Nanobody mutants against a bacterial N-acetyltransferase domain protein

The starting design is a nanobody modelled against a bacterial N-acetyltransferase domain-containing protein, which it meets mainly through its CDR3 loop. Every structure and binding effect described here is computed, and none is measured.

Target sequence: MKEFRQLTVEDTAEYHKVLIDGYAAIKDFPITFDAIDFTEEESKEWIETYPVYGLYIDGQLVSSITFCMPWVKYSTPDKFPHIAHFVTAPAFKGKGYARETLGYAEELLKTQFKTPAVTLGTAKEHPWLPKMYESFGFKAYDQVHFRGKQHTTVLFKKDLI

Starting design: EVQLLESGGGLVQPGGSLRLSCAASGFTVSNYVMSWVRQAPGKGPEWVSGINWKDGSTYYADSVKGRFTISRDNSKNTLYLQMNSLRAEDTAVYYCARNFKGPWNLVRFIKYRGQGTLVTVSS

Co-folded model of the target and the binder:
């Protein structure tokens, strides 16, 4: 049974494991990705703070996506929702679930949040993520090198009309 | 339970210096990304500086580089912002903030902040 739903704090332990395990391989690249150091308490606080959604298959969290909304206090002035913590559990990687999860998320953003676009950032130096997001219809519009990061961040935008 | 209390603001002439402090309770400062954010009258919040939890690496907005220094004293659970060569455009309420660990944008991940301390730079 397939379900796309919002997470609650009851999902914290499963979410935390997917987050940490799903990003574990990033340590093999010259990329600074601080989310791999989240504690379970930080994962709970994250779910309490942002809309966190997940694709569930037979009751198991397969892939998750977070929207950082521009009206959240102290968010940067970004007119559009920004995707964060877009992650797939290792056992389910390479099976198209990331694309499927994004499809559900885009429909939600368009119909419920009524936003004309969505943004995200990813490491330029990642061997496949920038091309994956391009294949999903995202277009790069800026690059930023944050001090202390090993990598350059590419900012992507997708119009949802 | 989580509390952040800023202090050290005041009136200062252009070119002057101030040191802001942030006393934290309910958590250990060195376990989190900490930042200073400011808000000038009639403007949105602007990220000023951050300090990484893991190695204490520091980061600055271009507008303050070379003039401001963020630091922490883990034995006192306190964050600091040393502000030198102050300019009129630095006038703002300054907030201490605890961030989520984030992949690329420290301001976007603020979970907690204090009530702020006012800095006025005027002749």
């Amino acid at each position: 049974m397939k379900e796309f739903r919002q997470l609650t704090v009851e999902d914290t332990a499963e979410y935390h494991k997917v987050l940490i395990d799903g990003y574990a391989a990033i340590k093999d690249f010259p990329i600074t990705f601080d989310a791999i150091d989240f504690t379970e308490e930080e994962s709970k606080e994250w779910i309490e703070t942002y809309p966190v959604y997940g694709l569930y298959i037979d009751g198991q969290l397969v892939s998750s996506i977070t929207f950082c909304m521009p009206w959240v206090k102290y968010s940067t002035p970004d007119k559009f929702p920004h995707i964060a913590h877009f992650v797939t559990a290792p056992a389910f990687k390479g099976k198209g679930y990331a694309r499927e999860t994004l499809g559900y998320a885009e429909e939600l953003l368009k119909t419920q949040f009524k936003t004309p676009a969505v943004t995200l950032g990813t490491a330029k130096e990642h061997p496949w993520l920038p091309k994956m997001y391009e294949s999903f219809g995202f277009k790069a519009y800026d690059q930023v090198h944050f001090r202390g990061k090993q990598h350059t961040t590419v900012l992507f935008k997708k119009d949802l009309i | 339970e989580v509390q952040l209390l800023e202090s050290g603001g005041g009136l200062v002439q252009p070119g002057g210096s101030l040191r802001l402090s942030c006393a934290a309770s309910g958590f250990t400062v060195s376990n989190y990304v900490m930042s200073w954010v400011r808000q000038a009258p009639g403007k949105g919040p602007e990220w000023v500086s951050g300090i990484n939890w893991k190695d204490g690496s520091t980061y600055y907005a271009d507008s303050v580089k070379g003039r401001f220094t963020i630091s922490r004293d883990n034995s006192k659970n306190t964050l600091y912002l040393q502000m030198n060569s102050l300019r009129a455009e630095d006038t703002a309420v300054y907030y201490c903030a605890r961030n989520f660990k984030g992949p690329w944008n420290l301001v976007r991940f603020i979970k907690y902040r204090g009530q702020g301390t006012l800095v006025t730079v005027s002749s």

Residues are numbered sequentially along each chain, without an antibody scheme. In CDR3, binder Arg98, Lys101 and Arg108 form salt bridges with target Glu45, Glu42 and Asp78 respectively, while binder Phe100 lies against a largely aromatic patch. CDR2 reaches target Asp37 and Arg147. Each mutant is made from the reference, meaning the best binder design so far, and compared with it.

1. Problem: How does K101R, in CDR3, compare with the starting design? Solution: It comes out far behind in the prediction. Binder Lys101 lies against target Asp34, Asp37 and Phe38 and pairs with Glu42, whereas the mutant has no reliable pose. Arginine keeps the positive charge, so this acidic site probably also needs lysine's slimmer shape.

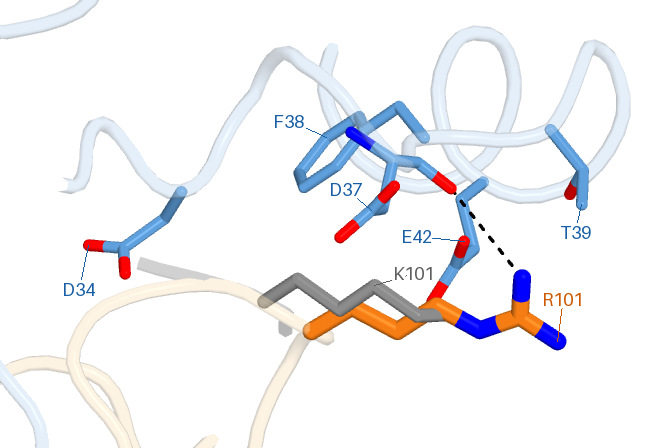
K101R, with the old side chain in gray, the new one in orange, and target residues including Asp34, Asp37 and Glu42 in blue. The close-ups each come from a single predicted structure, whose polar contacts are dashed; the text follows the consensus of the predictions, so the two can differ.

2. Problem: What happens when K101M and W104I are combined in CDR3? Solution: The prediction puts this mutant far behind. Methionine cannot form the salt bridge to target Glu42, and isoleucine replaces a broad ring that touches target His82, Phe146, Thr153 and Leu155. The binder cannot be placed with confidence, and either change could be responsible.

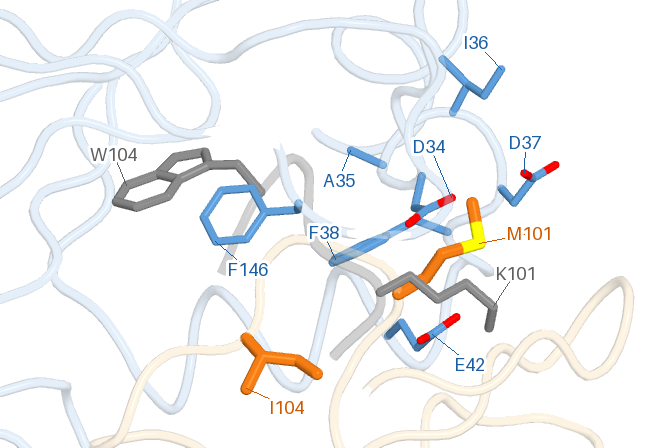
K101M and W104I, overlaid on the reference pose, with target Asp34, Glu42 and Phe146.

3. Problem: What does R98Y do at the base of CDR3? Solution: It falls far behind in the prediction. Binder Arg98 pairs with target Glu45, and a neutral tyrosine cannot supply that charge, which may be why no convincing pose emerges.

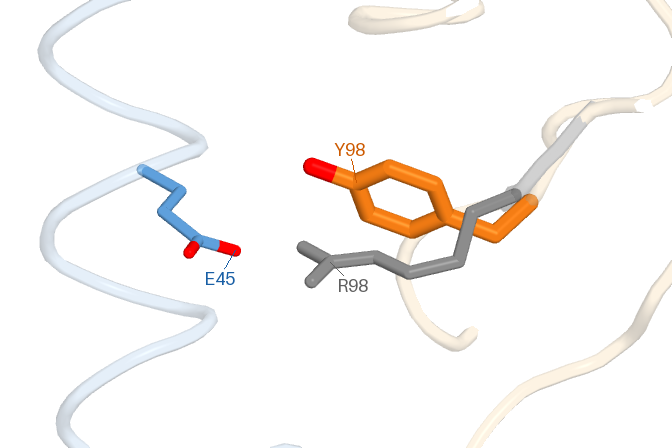
R98Y, overlaid on the reference pose, beside target Glu45.

4. Problem: How do two aromatic changes in CDR3, R98F and R108W, fare? Solution: Together they come out far behind in the prediction. They remove the charges that pair with target Glu45 and Asp78, and put a bulky ring where binder Arg108 meets target Cys68 and His82. The resulting pose is uncertain, as is each change's share of the loss.

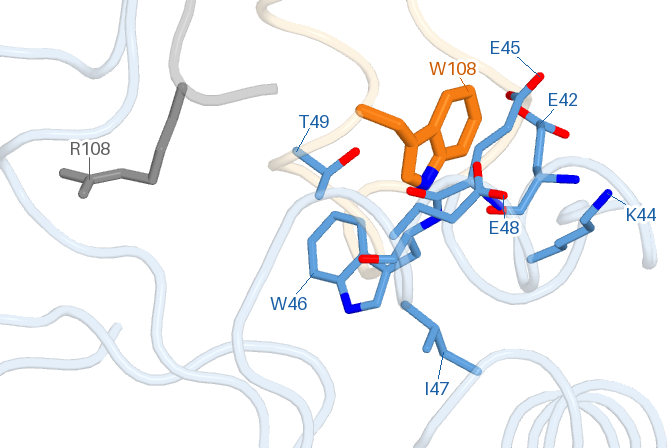
R108W, overlaid on the reference pose, with target Glu42, Glu45, Trp46 and Thr49.

5. Problem: What follows from R108D alone? Solution: The mutant lands far behind in the prediction. A short, negative side chain replaces the arginine that reaches target Asp78. No dependable pose results, plausibly because attraction turns to repulsion and the packing against target Cys68 and His82 is lost.

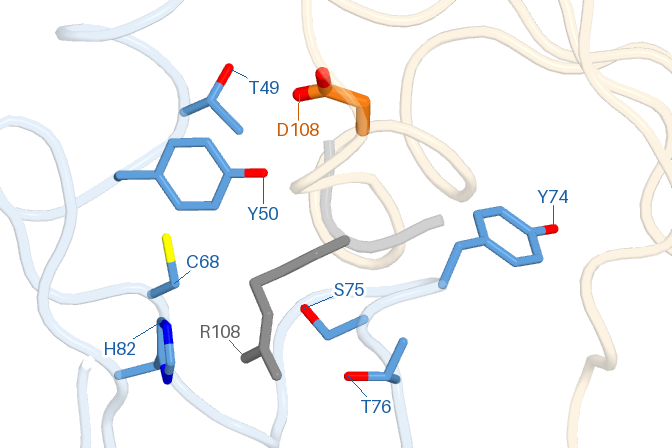
R108D, overlaid on the reference pose, with target Tyr50, Cys68 and His82.

6. Problem: Where does K101Y rank? Solution: It comes out far behind in the prediction. The mutant finds no clear placement, and a wide, neutral ring seems a poor substitute for a flexible, positive side chain among target Asp34, Asp37 and Glu42.

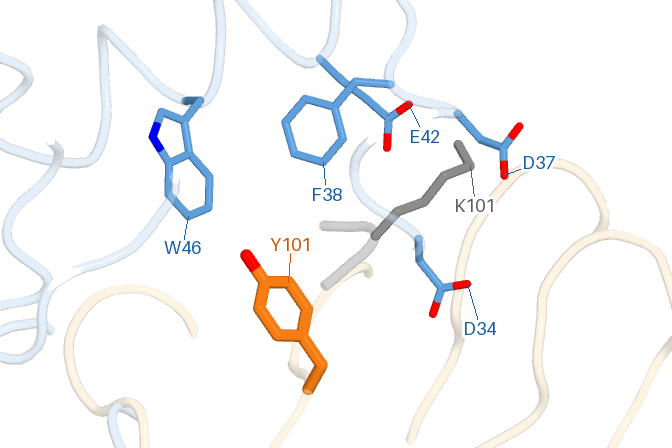
K101Y, overlaid on the reference pose, with target Asp34, Asp37 and Glu42.

7. Problem: What does P103Y do in the middle of CDR3? Solution: It comes out ahead in the prediction and becomes the reference. Proline only grazes target Asp34 and Lys149, while tyrosine rests against target Trp46 and His85 and hydrogen-bonds to the histidine. The pose also shifts: binder Asp62 gains a salt bridge to target Arg147, the backbone of binder Gly102 hydrogen-bonds to target Lys149, and binder Trp104 trades target Phe146 for Arg147. The gain may therefore owe much to freeing the loop from proline's rigid backbone.

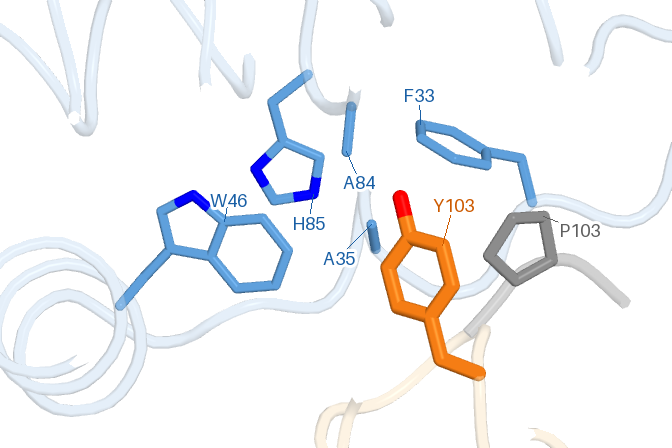
P103Y, with the old binder overlaid on the new pose, near target Trp46 and His85.

8. Problem: How does Y59H in CDR2 fare alongside Y103T? Solution: The pair comes out behind in the prediction. Binder His59 still touches target Arg147 but loses Gly148, and binder Thr103 makes no lasting contact where tyrosine meets target Trp46 and His85. Both smaller side chains give up packing, so the cost cannot be assigned to either alone.

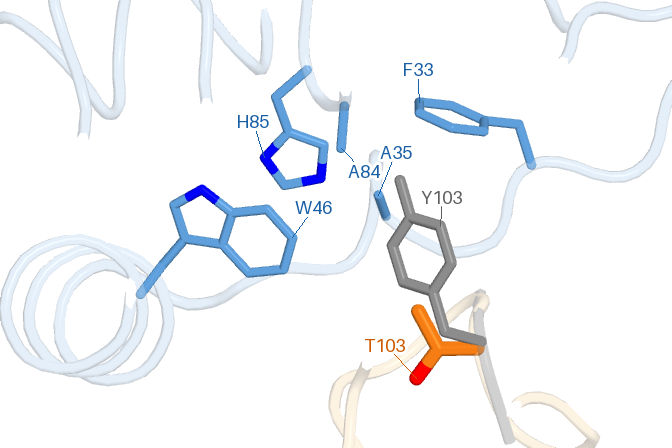
Y103T, with target Trp46, Ala84 and His85.

9. Problem: What is the effect of K101W on the current reference? Solution: The prediction leaves it far behind. Here binder Lys101 hydrogen-bonds to the backbone of target Asp37 as well as pairing with Glu42. Tryptophan yields no trustworthy pose, again suggesting that this site needs both charge and a narrow shape.

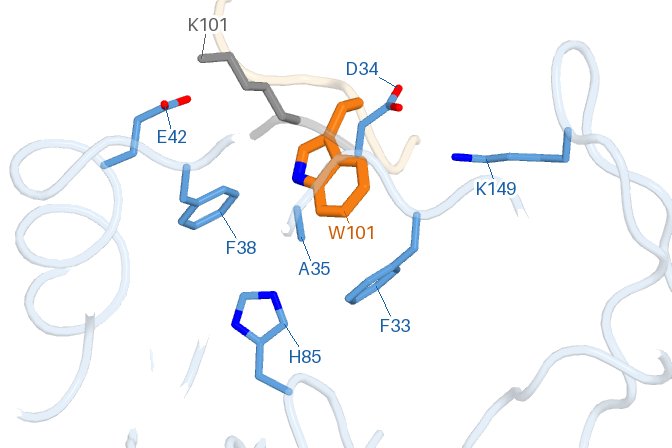
K101W, overlaid on the reference pose, with target Asp34, Phe38 and Glu42.

10. Problem: How does R108G compare? Solution: It comes out behind in the prediction. Glycine keeps the backbone hydrogen bond to target Tyr50 and adds one to the backbone of target Tyr74, and binder Lys65 no longer sits near the like charge of target Arg147. These apparently do not repay the loss of arginine's salt bridge to target Asp78, its hydrogen bond to His82 and its packing against Ser75 and His82.

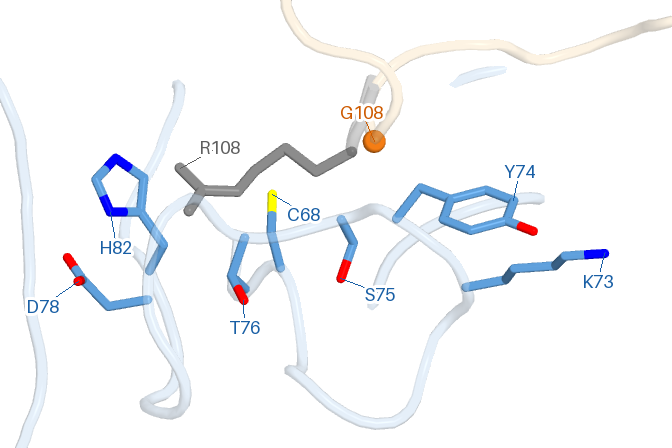
R108G, with target Tyr74, Asp78 and His82.

11. Problem: What does V107L do in CDR3? Solution: It comes out about level in the prediction, and the reference keeps valine. Both side chains touch target Thr76, so leucine's extra carbon finds no new partner.

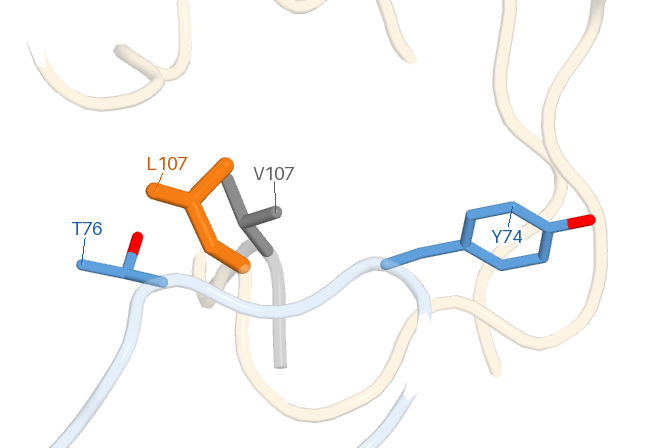
V107L, beside target Tyr74 and Thr76.

12. Problem: Where does K111R, near the end of CDR3, rank? Solution: The prediction puts it ahead, and it is carried forward. Like lysine, arginine lies against target Glu45 and hydrogen-bonds to Thr49, but it also forms a salt bridge with target Glu48. Its longer reach along this acidic helix probably explains the gain. Binder Pro45, in the framework, also picks up target Thr76.

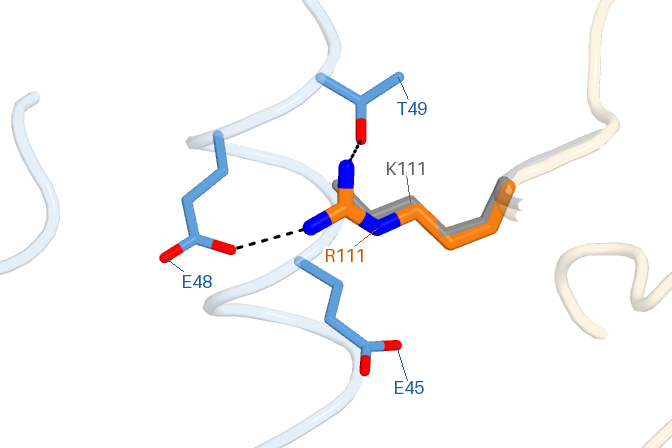
K111R, with target Glu45, Glu48 and Thr49.

13. Problem: What happens with R98N and F109G together in CDR3? Solution: This mutant comes out far behind in the prediction. Asparagine lacks the charge to pair with target Glu45, and glycine removes a ring nestled against target Trp46, Tyr50, Cys68 and Ala84. No reliable pose remains, and either loss, or both, could account for that.

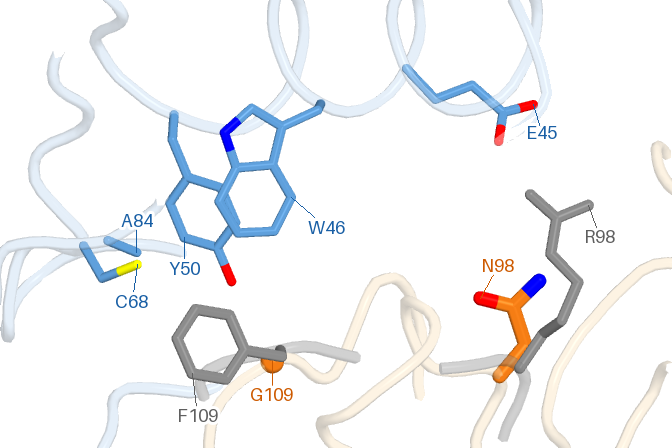
F109G and R98N, with target Glu45, Trp46, Tyr50 and Cys68.

14. Problem: How does F100E fare in CDR3? Solution: It drops far behind in the prediction. Binder Phe100 contacts target Phe38, Glu45, Trp46, Thr49 and Tyr50, while the mutant's placement is unresolved. Glutamate would likely bury a charge among aromatic rings, next to another acid.

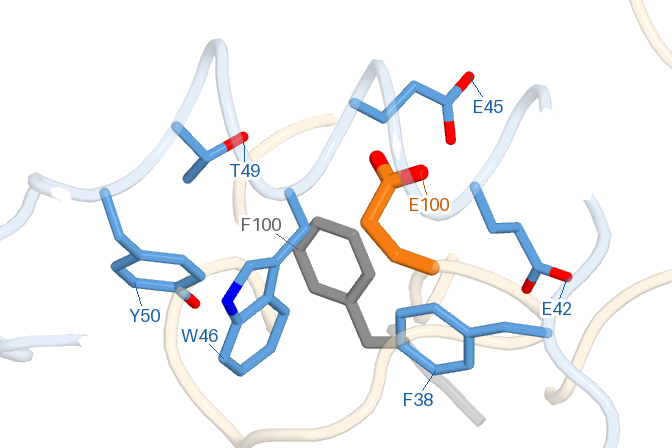
F100E, overlaid on the reference pose, with target Phe38, Glu45, Trp46 and Tyr50.

15. Problem: What is the effect of Y103S? Solution: Mutant and reference are roughly even in the prediction, and tyrosine stays. Serine gives up the packing against target Trp46 and the hydrogen bond to His85, merely brushing Lys149, and binder Pro45 loses target Thr76. The contacts do not explain the tie, which suggests that removing proline matters more here than adding a ring.

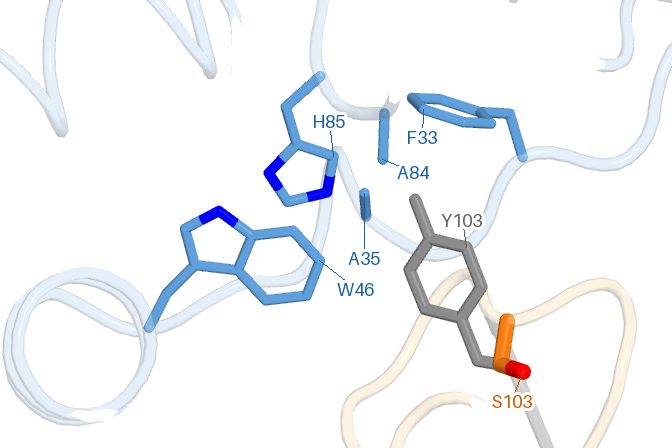
Y103S, with target Trp46, Ala84 and His85.

16. Problem: How do N105Y and V107L fare together in CDR3? Solution: They come out ahead in the prediction, and both enter the reference. Binder Asn105 touches only target Phe146, whereas tyrosine also lies along target Arg147 and hydrogen-bonds to its backbone. Binder position 107 touches target Ser75 with either side chain. Since V107L alone is level on an earlier reference, N105Y is the likelier source of the gain.

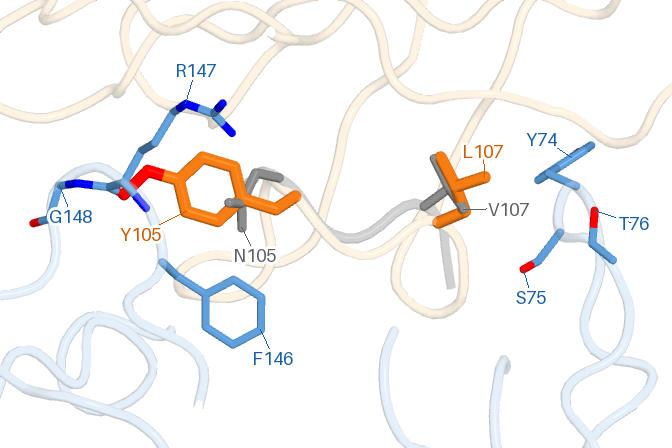
N105Y and V107L, with target Ser75, Phe146 and Arg147.

17. Problem: What do Y105K and I110V do together in CDR3? Solution: The prediction places them far behind. Lysine still touches target Phe146 but loses the packing and hydrogen bond with Arg147, while valine, like isoleucine, touches target Tyr74. Binder Tyr60 also loses its backbone hydrogen bond to target Arg147, and binder Trp104 and Pro45 part from target Gly148 and Thr76 respectively. A positive charge may be unwelcome beside this basic target loop, though neither change is tested alone.

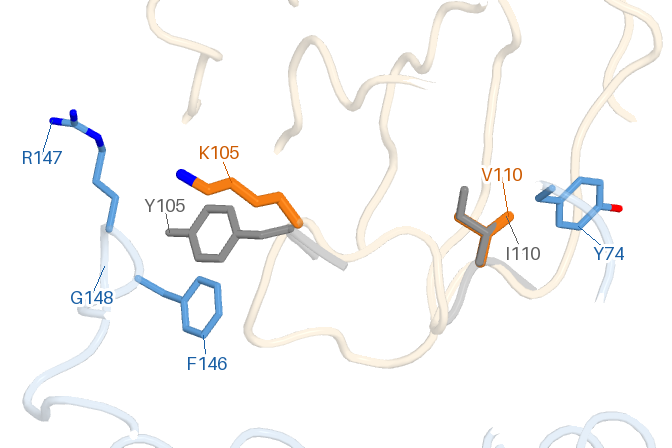
Y105K and I110V, with target Tyr74, Phe146, Arg147 and Gly148.

The best design overall is mutant 16, which carries P103Y, N105Y, V107L and K111R. It comes out far ahead of the start in the prediction, and its interface is modelled with moderate confidence.

Final design: EVQLLESGGGLVQPGGSLRLSCAASGFTVSNYVMSWVRQAPGKGPEWVSGINWKDGSTYYADSVKGRFTISRDNSKNTLYLQMNSLRAEDTAVYYCARNFKGYWYLLRFIRYRGQGTLVTVSS

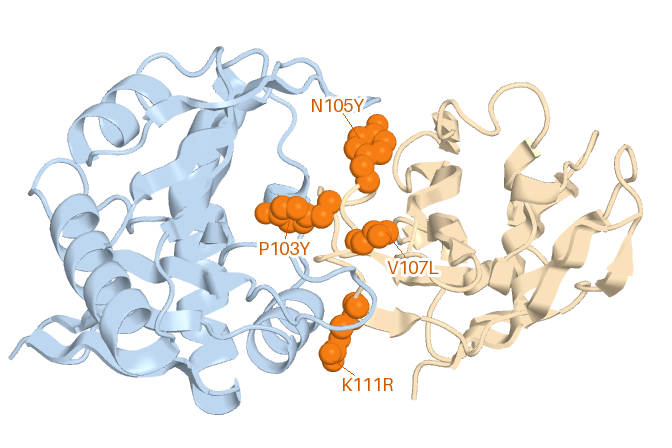
The whole final complex, with the target in pale blue, the binder in pale orange and the side chains that differ from the start as orange spheres.

The predictions favor a CDR3 that meets the target's acids with positive side chains: binder Arg98 for target Glu45, Lys101 for Glu42, Arg108 for Asp78 and Arg111 for Glu48. Shape appears to count too, since lysine is preferred at 101 and arginine at 111.

They also favor aromatic packing, with binder Phe100 and probably Phe109 against target Trp46 and Tyr50, and probably binder Tyr105 along target Phe146 and Arg147. Binder position 103 does better with tyrosine than proline and accepts serine about as well as tyrosine, while 107 takes valine or leucine. The changes to avoid are those that remove the positive charge at binder positions 98, 101 or 108, widen the side chain at 101, or put an acid at 100 or 108.